Target: nucleoid-associated protein from Naegleria, possibly a single domain of it.

Target sequence: MFNPGNLSKYLHLFQTSRMGKIGEKLTALRGHGEAGGLVRVTMTGLGKIEKLELDDKLSGKSLETIEDLVVSACNLAKDDLERQTTEEMMKLRSDPELLALFSQMFKKPGENY

Starting minibinder sequence: GGEDTFFARIAQPRSIEQAKKIIRKLRNAIRHLREAIRELENSPNPEKYEKIIVVLKFLARMAEQALRFVERQLRRLEERERQ

Co-folded model of the target and the binder:
Amino acid sequence: MFNPGNLSKYLHLFQTSRMGKIGEKLTALRGHGEAGGLVRVTMTGLGKIEKLELDDKLSGKSLETIEDLVVSACNLAKDDLERQTTEEMMKLRSDPELLALFSQMFKKPGENY
Amino acid sequence: GGEDTFFARIAQPRSIEQAKKIIRKLRNAIRHLREAIRELENSPNPEKYEKIIVVLKFLARMAEQALRFVERQLRRLEERERQ
């Protein structure tokens, strides 16, 4: 259930300049996918499809073929976004704000066990 | 690999007891992160929290990867003790 007390904790994390910059970086990522050289998809870091480009050569293809290419391009764009997100994770391994968050996750027992 | 090196710095267990303790903490953290994401996605105005949701999902993904790493280390430690 929605808990307003938890909302304050989430907002505090985001209010730190480092967490805000991490959020900006992740949302600025763009995943790209291409299927058959005929369909191109661009997905934002929020997971929204920003652009769908269909080549004119598709006019001679069945709807089933076009649908399959679009699905493939979308999935490839998502895979590309996930790869970039993993790269950002590896770059952040020395980030003191992120390390502090993981350290909080490993705090001594005695709070919530 | 790079993934294993990263988690070795923050979550490498030294013993079976330590590994089990880390696993419990990671499972708890992942549950809280998933609950927070769900709460924000089901809020009256989820658009306001899109960046926070992305960051929480990113943290949950890192915690899940750390959990799988520590679970592998626990199995290695338990196998060594049987021998």

All structures and binding effects here are computational predictions, not experimental measurements.

## Mutant 1

The binder edits are His32Asp/Glu50Asp/Val70Ala. His32 (helix 2) and Val70 (helix 3) have no lasting target contact, while Glu50 (helix 3) touches target Leu46 and forms a salt bridge with target Lys48.

Relative to the starting design, which is the first baseline, predicted binding is about unchanged. Asp32 hydrogen-bonds to target Asn6 and meets target Tyr10, but the shorter Asp50 loses the salt bridge, as does binder Arg61 with target Glu82. Gains and losses may cancel. The baseline stays.

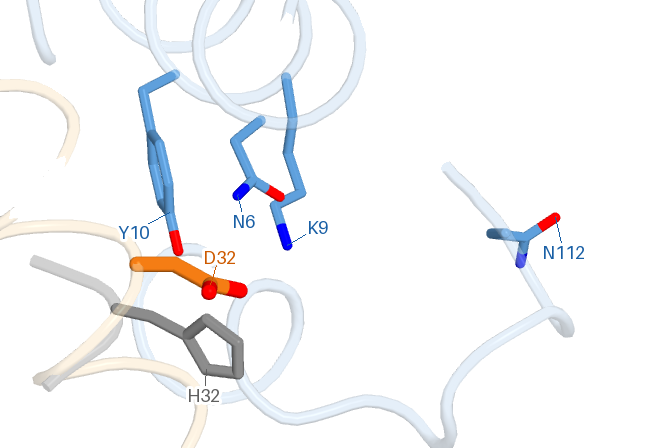
His32Asp near target Asn6 and Tyr10, with the old side chain gray, the new one orange and target residues blue. Each close-up shows one of several predicted models, with close polar atoms joined by dashes; the text goes by what most predictions agree on, which may be fewer bonds.

## Mutant 2

Leu33Tyr/Lys51Gln/Gln65Gly alters Leu33 in helix 2, which rests on target Met105, and Lys51 and Gln65 in helix 3. Lys51 touches target Phe14 and Thr27, and Gln65 touches target Met89.

The edits seem not to matter for predicted binding, so none is kept. The placement of this mutant is uncertain, however, making the tie weak evidence that these positions are tolerant.

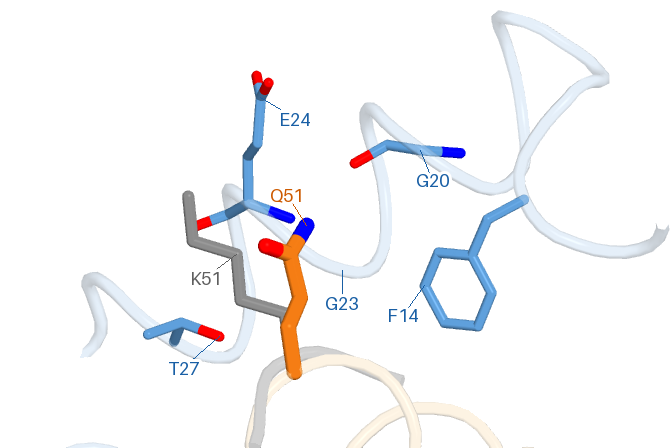
Lys51Gln with target Phe14, Glu24 and Thr27.

## Mutant 3

In Ile10Lys/Ala29Arg/Ile52Lys/Phe58Val, Ile10 (helix 1) starts against target Leu99 and Phe102, Ala29 against target Met105, and Ile52 against target Phe14. Phe58 (helix 3) sits among target Leu26, Thr85, Met89 and Leu92.

These edits leave computed binding much as it is, and the baseline stands. Lys10 disengages and Val58 retains only target Leu26 and Met89. Meanwhile, Arg29 hydrogen-bonds to the target backbone at Met105 and Lys107, and Lys52 adds target Leu11, perhaps offsetting the lost hydrophobic contact.

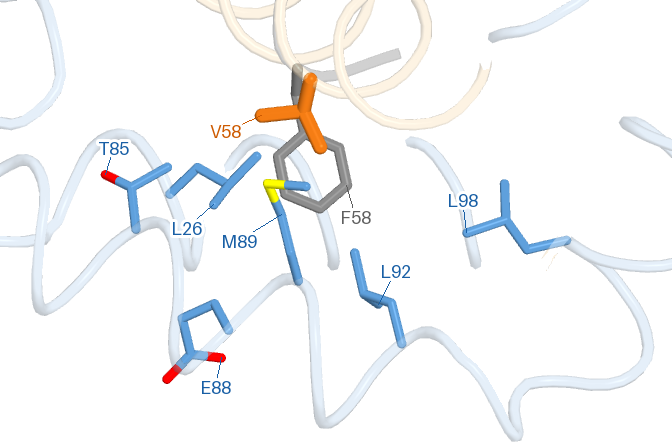
Phe58Val with target Leu26, Thr85, Met89 and Leu92.

## Mutant 4

Val55Phe/Phe58Met/Gln65Met lies entirely in helix 3. Val55 touches target Phe14, Phe58 spans target Leu26 to Leu92, and Gln65 meets target Met89.

The modelled interaction is preserved at about its old strength, and the baseline is retained. Phe55 reaches further, to target Met19, Ile22 and Leu101. Met58 touches target Ile22, Leu26 and Met89 but gives up Thr85 and Leu92, while Met65 keeps the old contact. Nonpolar packing appears to be redistributed without net benefit.

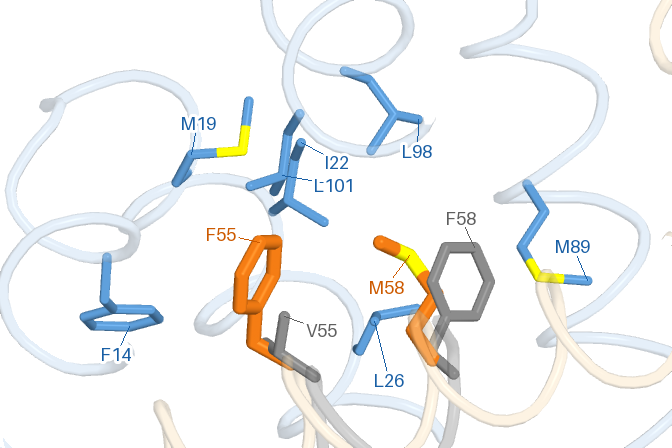
Phe58Met and Val55Phe with target Phe14, Met19, Ile22, Leu26 and Met89.

## Mutant 5

The pair is Arg9Ile/Met62Glu. Arg9 (helix 1) grazes target Arg93, and Met62 (helix 3) nestles against target Met89, Leu98 and Phe102.

Against the baseline, predicted binding is roughly level, and neither edit is adopted. No reliable bound arrangement emerges. A carboxylate should be poorly suited to such oily neighbours, so this doubtful tie does not show that the site accepts charge.

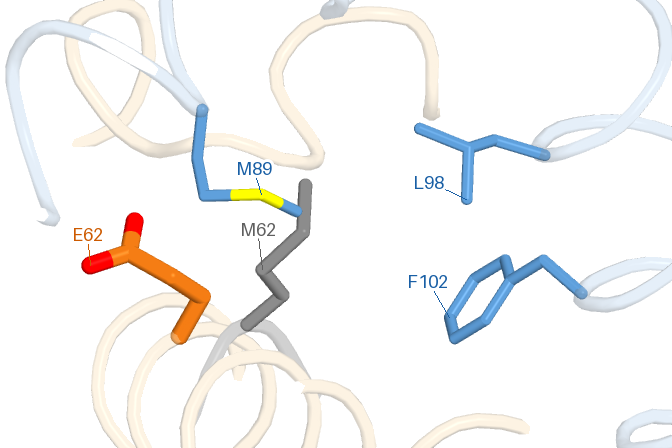
Met62Glu with target Met89, Leu98 and Phe102.

## Mutant 6

Gly2Asp/Glu3Pro/Ile52Gln/Leu59Phe changes the binder's N-terminus and helix 3. Gly2 brushes target Arg93, Glu3 has no stable partner, Ile52 touches target Phe14, and Leu59 lies on target Met19 and Leu101.

The set is predicted to help binding and becomes the baseline. Pro3 settles on target Met90, which Asp2 skims. Gln52 touches target Leu11 and Phe14, and Phe59 meets target Met19, Phe102 and Met105. Binder Lys51 also gains a salt bridge to target Glu24. An aromatic ring plausibly suits the methionine- and phenylalanine-rich surface, and proline fits well at the start of a helix, but no edit can be credited alone.

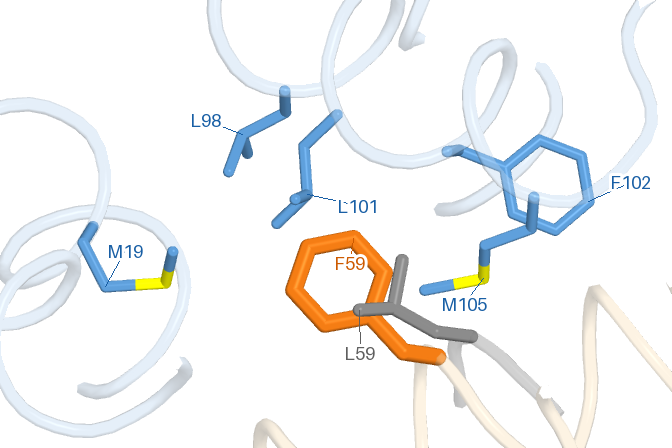
Leu59Phe with target Met19, Leu101, Phe102 and Met105.

## Mutant 7

Before Phe7Gln/Ile10Met/Glu39Lys/Lys51Ser, Phe7 lightly touches target Met89 and Ile10 rests on target Phe102 and Phe106. Glu39 (helix 2) meets target Asn3, and Lys51 pairs with target Glu24.

The combination weakens predicted binding and is dropped. The complex is too uncertain to read contacts from. Serine cannot form the salt bridge and glutamine makes helix 1 more polar, either of which could contribute.

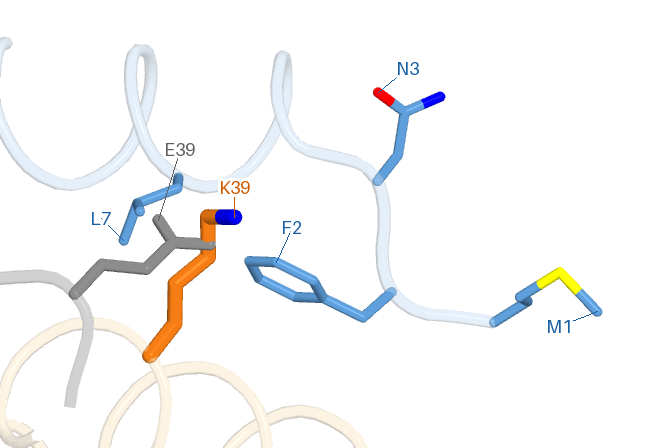
Glu39Lys with target Met1, Phe2, Asn3 and Leu7.

## Mutant 8

Asp4Asn/Phe58Ile combines an edit at Asp4, which has no steady partner, with one at Phe58, which contacts target Leu26, Thr85, Glu88, Met89 and Leu92.

In this mutant the modelled interaction is weaker, so the baseline holds. There is no dependable binding geometry. Isoleucine may fill the site less well than a ring, but valine and methionine came through in other combinations, so size alone does not explain the loss.

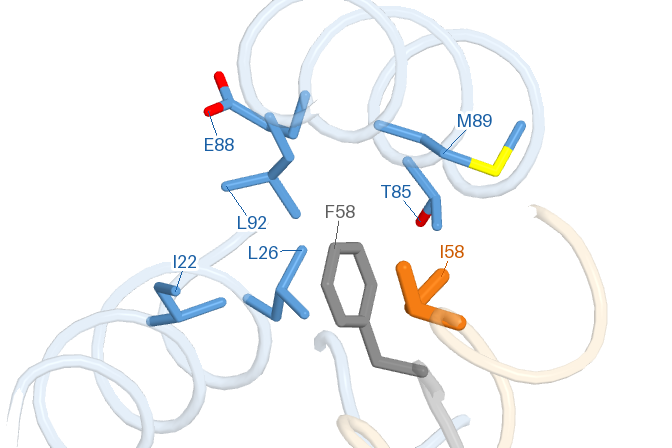
Phe58Ile with target Leu26, Thr85, Met89 and Leu92.

## Mutant 9

Ile22Met/Arg61His replaces Ile22 in helix 2, which makes no sustained target contact, and Arg61 in helix 3, which forms a salt bridge with target Glu82.

Relative to the baseline, predicted binding improves greatly, and both edits are carried forward. Met22 reaches target Phe106 and Tyr113. His61 lies against target Glu82 and Thr85 and hydrogen-bonds to Thr86, and binder Lys57 gains a hydrogen bond to the backbone of target Leu46. Methionine's flexible reach and histidine's compact polar ring together seem to outweigh the lost salt bridge.

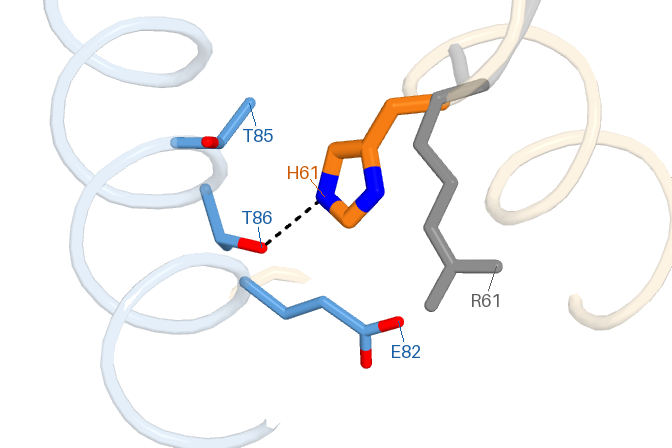
Arg61His with target Glu82, Thr85 and Thr86.

## Mutant 10

Ala11Glu/Lys25Tyr/Leu40Asn/Ala66Asp spans all three helices. Ala11 and Lys25 touch target Phe106, and Lys25 also hydrogen-bonds to the backbone of target Lys107. Leu40 contacts target Leu7, and Ala66 grazes target Phe102.

The edits seem to hurt predicted binding severely and are discarded. With no trustworthy placement, the cause is conjecture: acids arrive beside aromatic rings, a nonpolar contact turns polar, and the lysine's amine is removed.

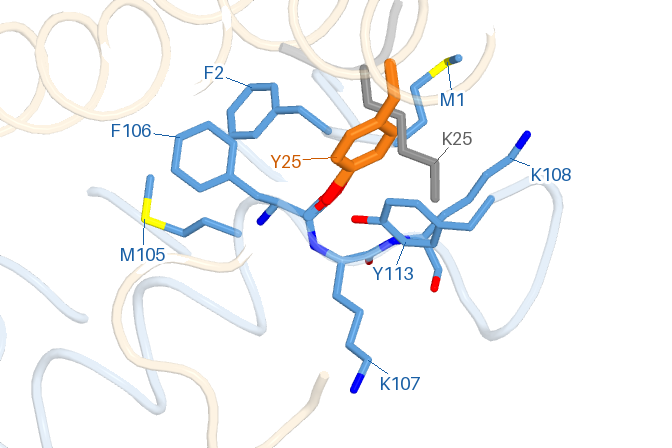
Lys25Tyr with target Met105, Phe106, Lys107 and Tyr113.

## Mutant 11

Val55Tyr/Lys57Arg/Phe59Met edits the middle of helix 3. Val55 touches target Phe14, Lys57 bonds to the backbone of target Leu46, and Phe59 lies against target Met19, Phe102 and Met105.

Together they weaken computed binding sharply, and the baseline remains. The binder finds no well-defined position. Since phenylalanine at 55 was tolerated in mutant 4, burial of the tyrosine hydroxyl is one suspect, and loss of the ring at 59 is another.

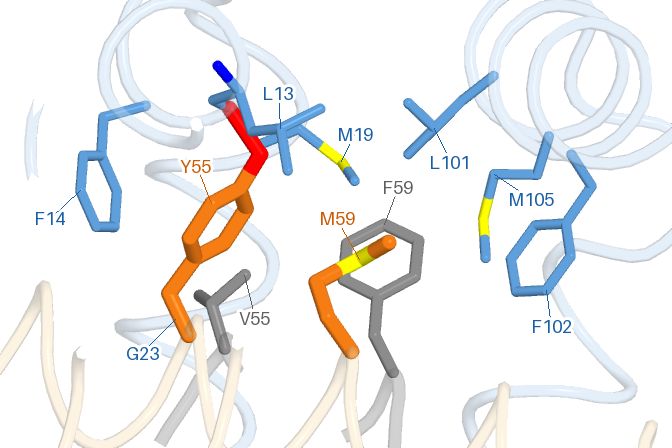
Val55Tyr and Phe59Met with target Phe14, Met19, Phe102 and Met105.

## Mutant 12

In Gly1Met/Pro3Met/Lys21Glu/Met62Glu, Gly1 originally skims target Met90, and Pro3 sits on target Thr86 and Met90. Lys21 lies near the like-charged target Lys108, and Met62 contacts target Met89, Leu92 and Phe102.

The predicted interaction is much weaker, and nothing is kept. As in mutant 5, glutamate at 62 comes with an unresolved complex. Charge in a hydrophobic site may outweigh any relief of repulsion at 21, though the earlier tie leaves room for the other edits to share the blame.

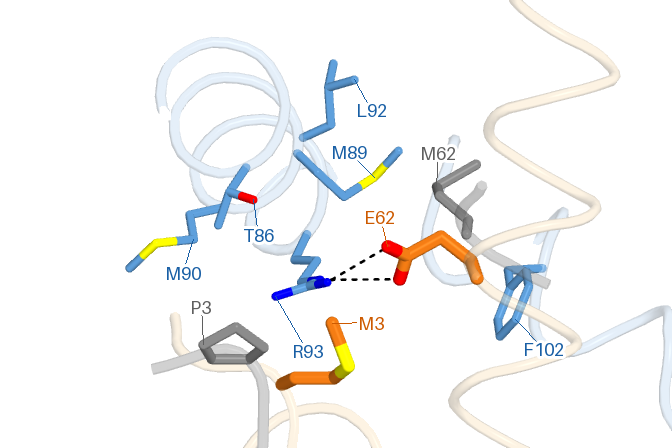
Met62Glu and Pro3Met with target Thr86, Met89, Met90, Leu92 and Phe102.

## Mutant 13

Met22Leu/Phe59Leu puts leucine in place of Met22, which touches target Phe106 and Tyr113, and restores it at Phe59, which touches target Met19, Phe102 and Met105.

Compared with the baseline, predicted binding deteriorates greatly, so the pair is set aside. Leu22 keeps only target Phe106, and Leu59 meets only target Leu101. Binder Ala29 and Leu33 also lose target Met105. Hydrophobicity alone appears insufficient, with reach and shape mattering at one or both positions.

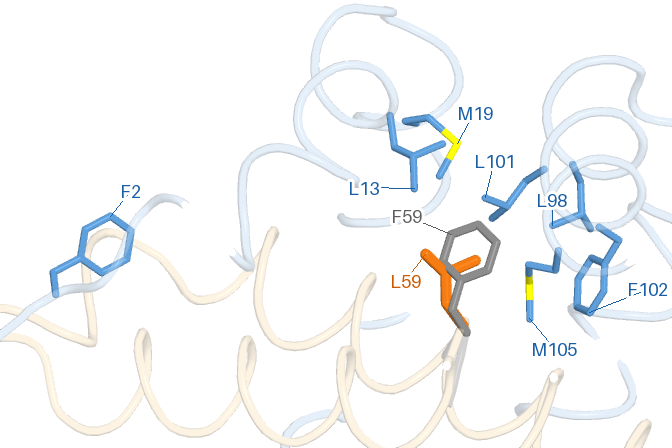
Phe59Leu with target Met19, Leu101, Phe102 and Met105.

## Mutant 14

The edits are Gly1Tyr/Ala11Trp/Met22Leu/Ala36Tyr. Gly1 and Ala36 just brush target Met90 and Pro4, respectively. Ala11 and Met22 both touch target Phe106, and Met22 also meets target Tyr113.

This set looks very harmful to modelled binding and is not adopted. Tyr1 reaches target Met90 and Arg93, Trp11 covers target Phe102, Ser103 and Phe106, and Tyr36 meets target Leu11. Leu22 retains only target Tyr113. Binder Phe7 and Ile10 lose target Phe102, and binder Lys25 loses target Phe106, suggesting that the added bulk displaces existing packing.

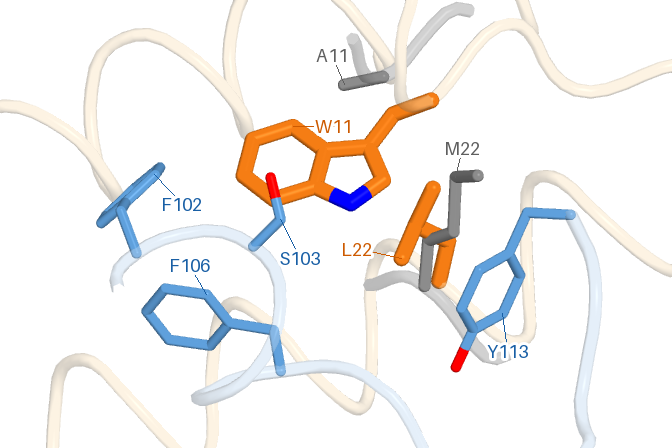
Ala11Trp and Met22Leu with target Phe102, Ser103, Phe106 and Tyr113.

## Mutant 15

Phe7Leu/Val54Ala/Leu56Ile exchanges nonpolar side chains. Phe7 contacts target Met89 and Phe102, Val54 contacts target Gly23 and Leu26, and Leu56 contacts target Phe14.

The edits strengthen predicted binding substantially and join the baseline. Leu7 and Ala54 touch their old partners only lightly, and Ile56 switches to target Tyr10. Binder Phe6 gains target Leu92, and binder Val55 gains target Ile22. Smaller side chains may let the helices seat better, but the contacts do not clearly account for so large a gain.

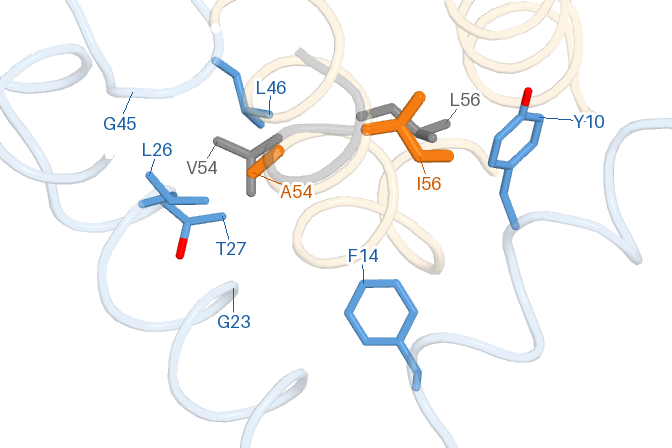
Val54Ala and Leu56Ile with target Tyr10, Phe14, Gly23 and Leu26.

## Mutant 16

In Glu39Gln/Ala54Ser/Phe58Trp/Phe59Ala, Glu39 starts in light contact with the target's N-terminal residues, and Ala54 with target Gly23, Leu26, Thr27 and Leu46. Phe58 sits on target Leu26, Thr85, Glu88 and Met89, and Phe59 on target Leu98, Leu101, Phe102 and Met105.

The computed interaction is far weaker here, leaving the baseline in place. No credible docking results. Alanine probably leaves a cavity at 59, while tryptophan may crowd 58.

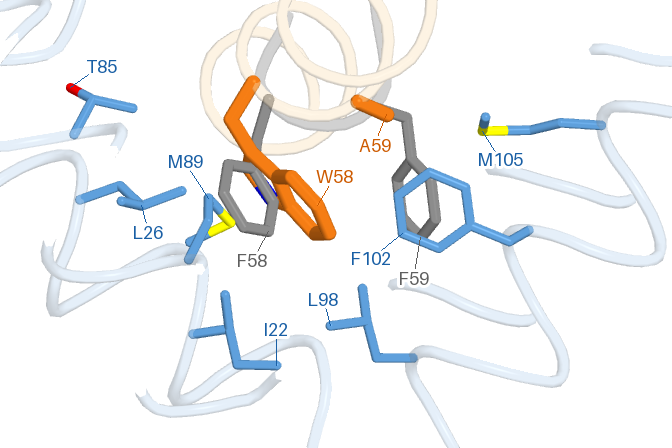
Phe58Trp and Phe59Ala with target Leu26, Met89, Phe102 and Met105.

## Mutant 17

Ala11Asn/Glu35Lys/Glu39Thr alters Ala11, which rests on target Phe106, and two helix 2 glutamates. Glu35 grazes target Asn6, and Glu39 grazes target Phe2, Asn3, Asn6 and Leu7.

Relative to the baseline, predicted binding falls steeply, and the edits are left out. Asn11 and Lys35 hold no target contact, and Thr39 only skims target Leu7. Binder Phe6 loses target Met90 and Leu92, and binder Ile10 loses target Leu99. A larger, polar residue at 11 may unseat helix 1, although the charge changes could also matter.

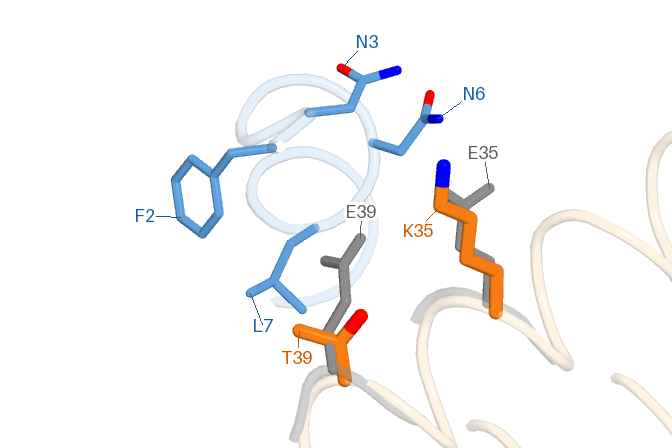
Glu39Thr and Glu35Lys with target Phe2, Asn3, Asn6 and Leu7.

## Overall result

The best design is mutant 15, carrying Gly2Asp/Glu3Pro/Phe7Leu/Ile22Met/Ile52Gln/Val54Ala/Leu56Ile/Leu59Phe/Arg61His. It is predicted to bind far better than the start, with a confidently modelled interface.

Final sequence: GDPDTFLARIAQPRSIEQAKKMIRKLRNAIRHLREAIRELENSPNPEKYEKQIAVIKFFAHMAEQALRFVERQLRRLEERERQ

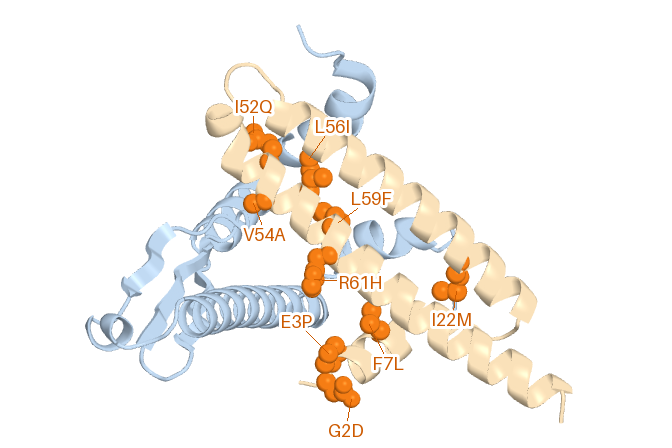
The final complex, with the target pale blue, the binder pale orange and side chains that differ from the start as orange spheres.

## What the target wants

The predictions favor closely fitted nonpolar side chains against the target's hydrophobic helices. Binder Phe58, Phe59 and Met62 form the centre, covering target Leu26, Met89, Leu92, Phe102 and Met105. Binder Pro3, Phe6 and Ile10 extend that cover to target Met90 and Leu99, while a small Ala11 and a flexible Met22 meet target Phe106. Modestly sized residues at binder 7 and 54 are also favored, and binder Val55 and Ile56 engage target Phe14 and Tyr10.

Around this core, the models favor polar partners: binder His61 for target Thr86, binder Lys51 for target Glu24, and binder Lys25 and Lys57 for the target backbone at Lys107 and Leu46.

The predictions discourage replacing binder Phe59, Met22, Ala11 or Glu39, placing acids against the hydrophobic surface, and adding bulk merely to gain contacts. Because the edits come in groups, these preferences are inferences from combinations.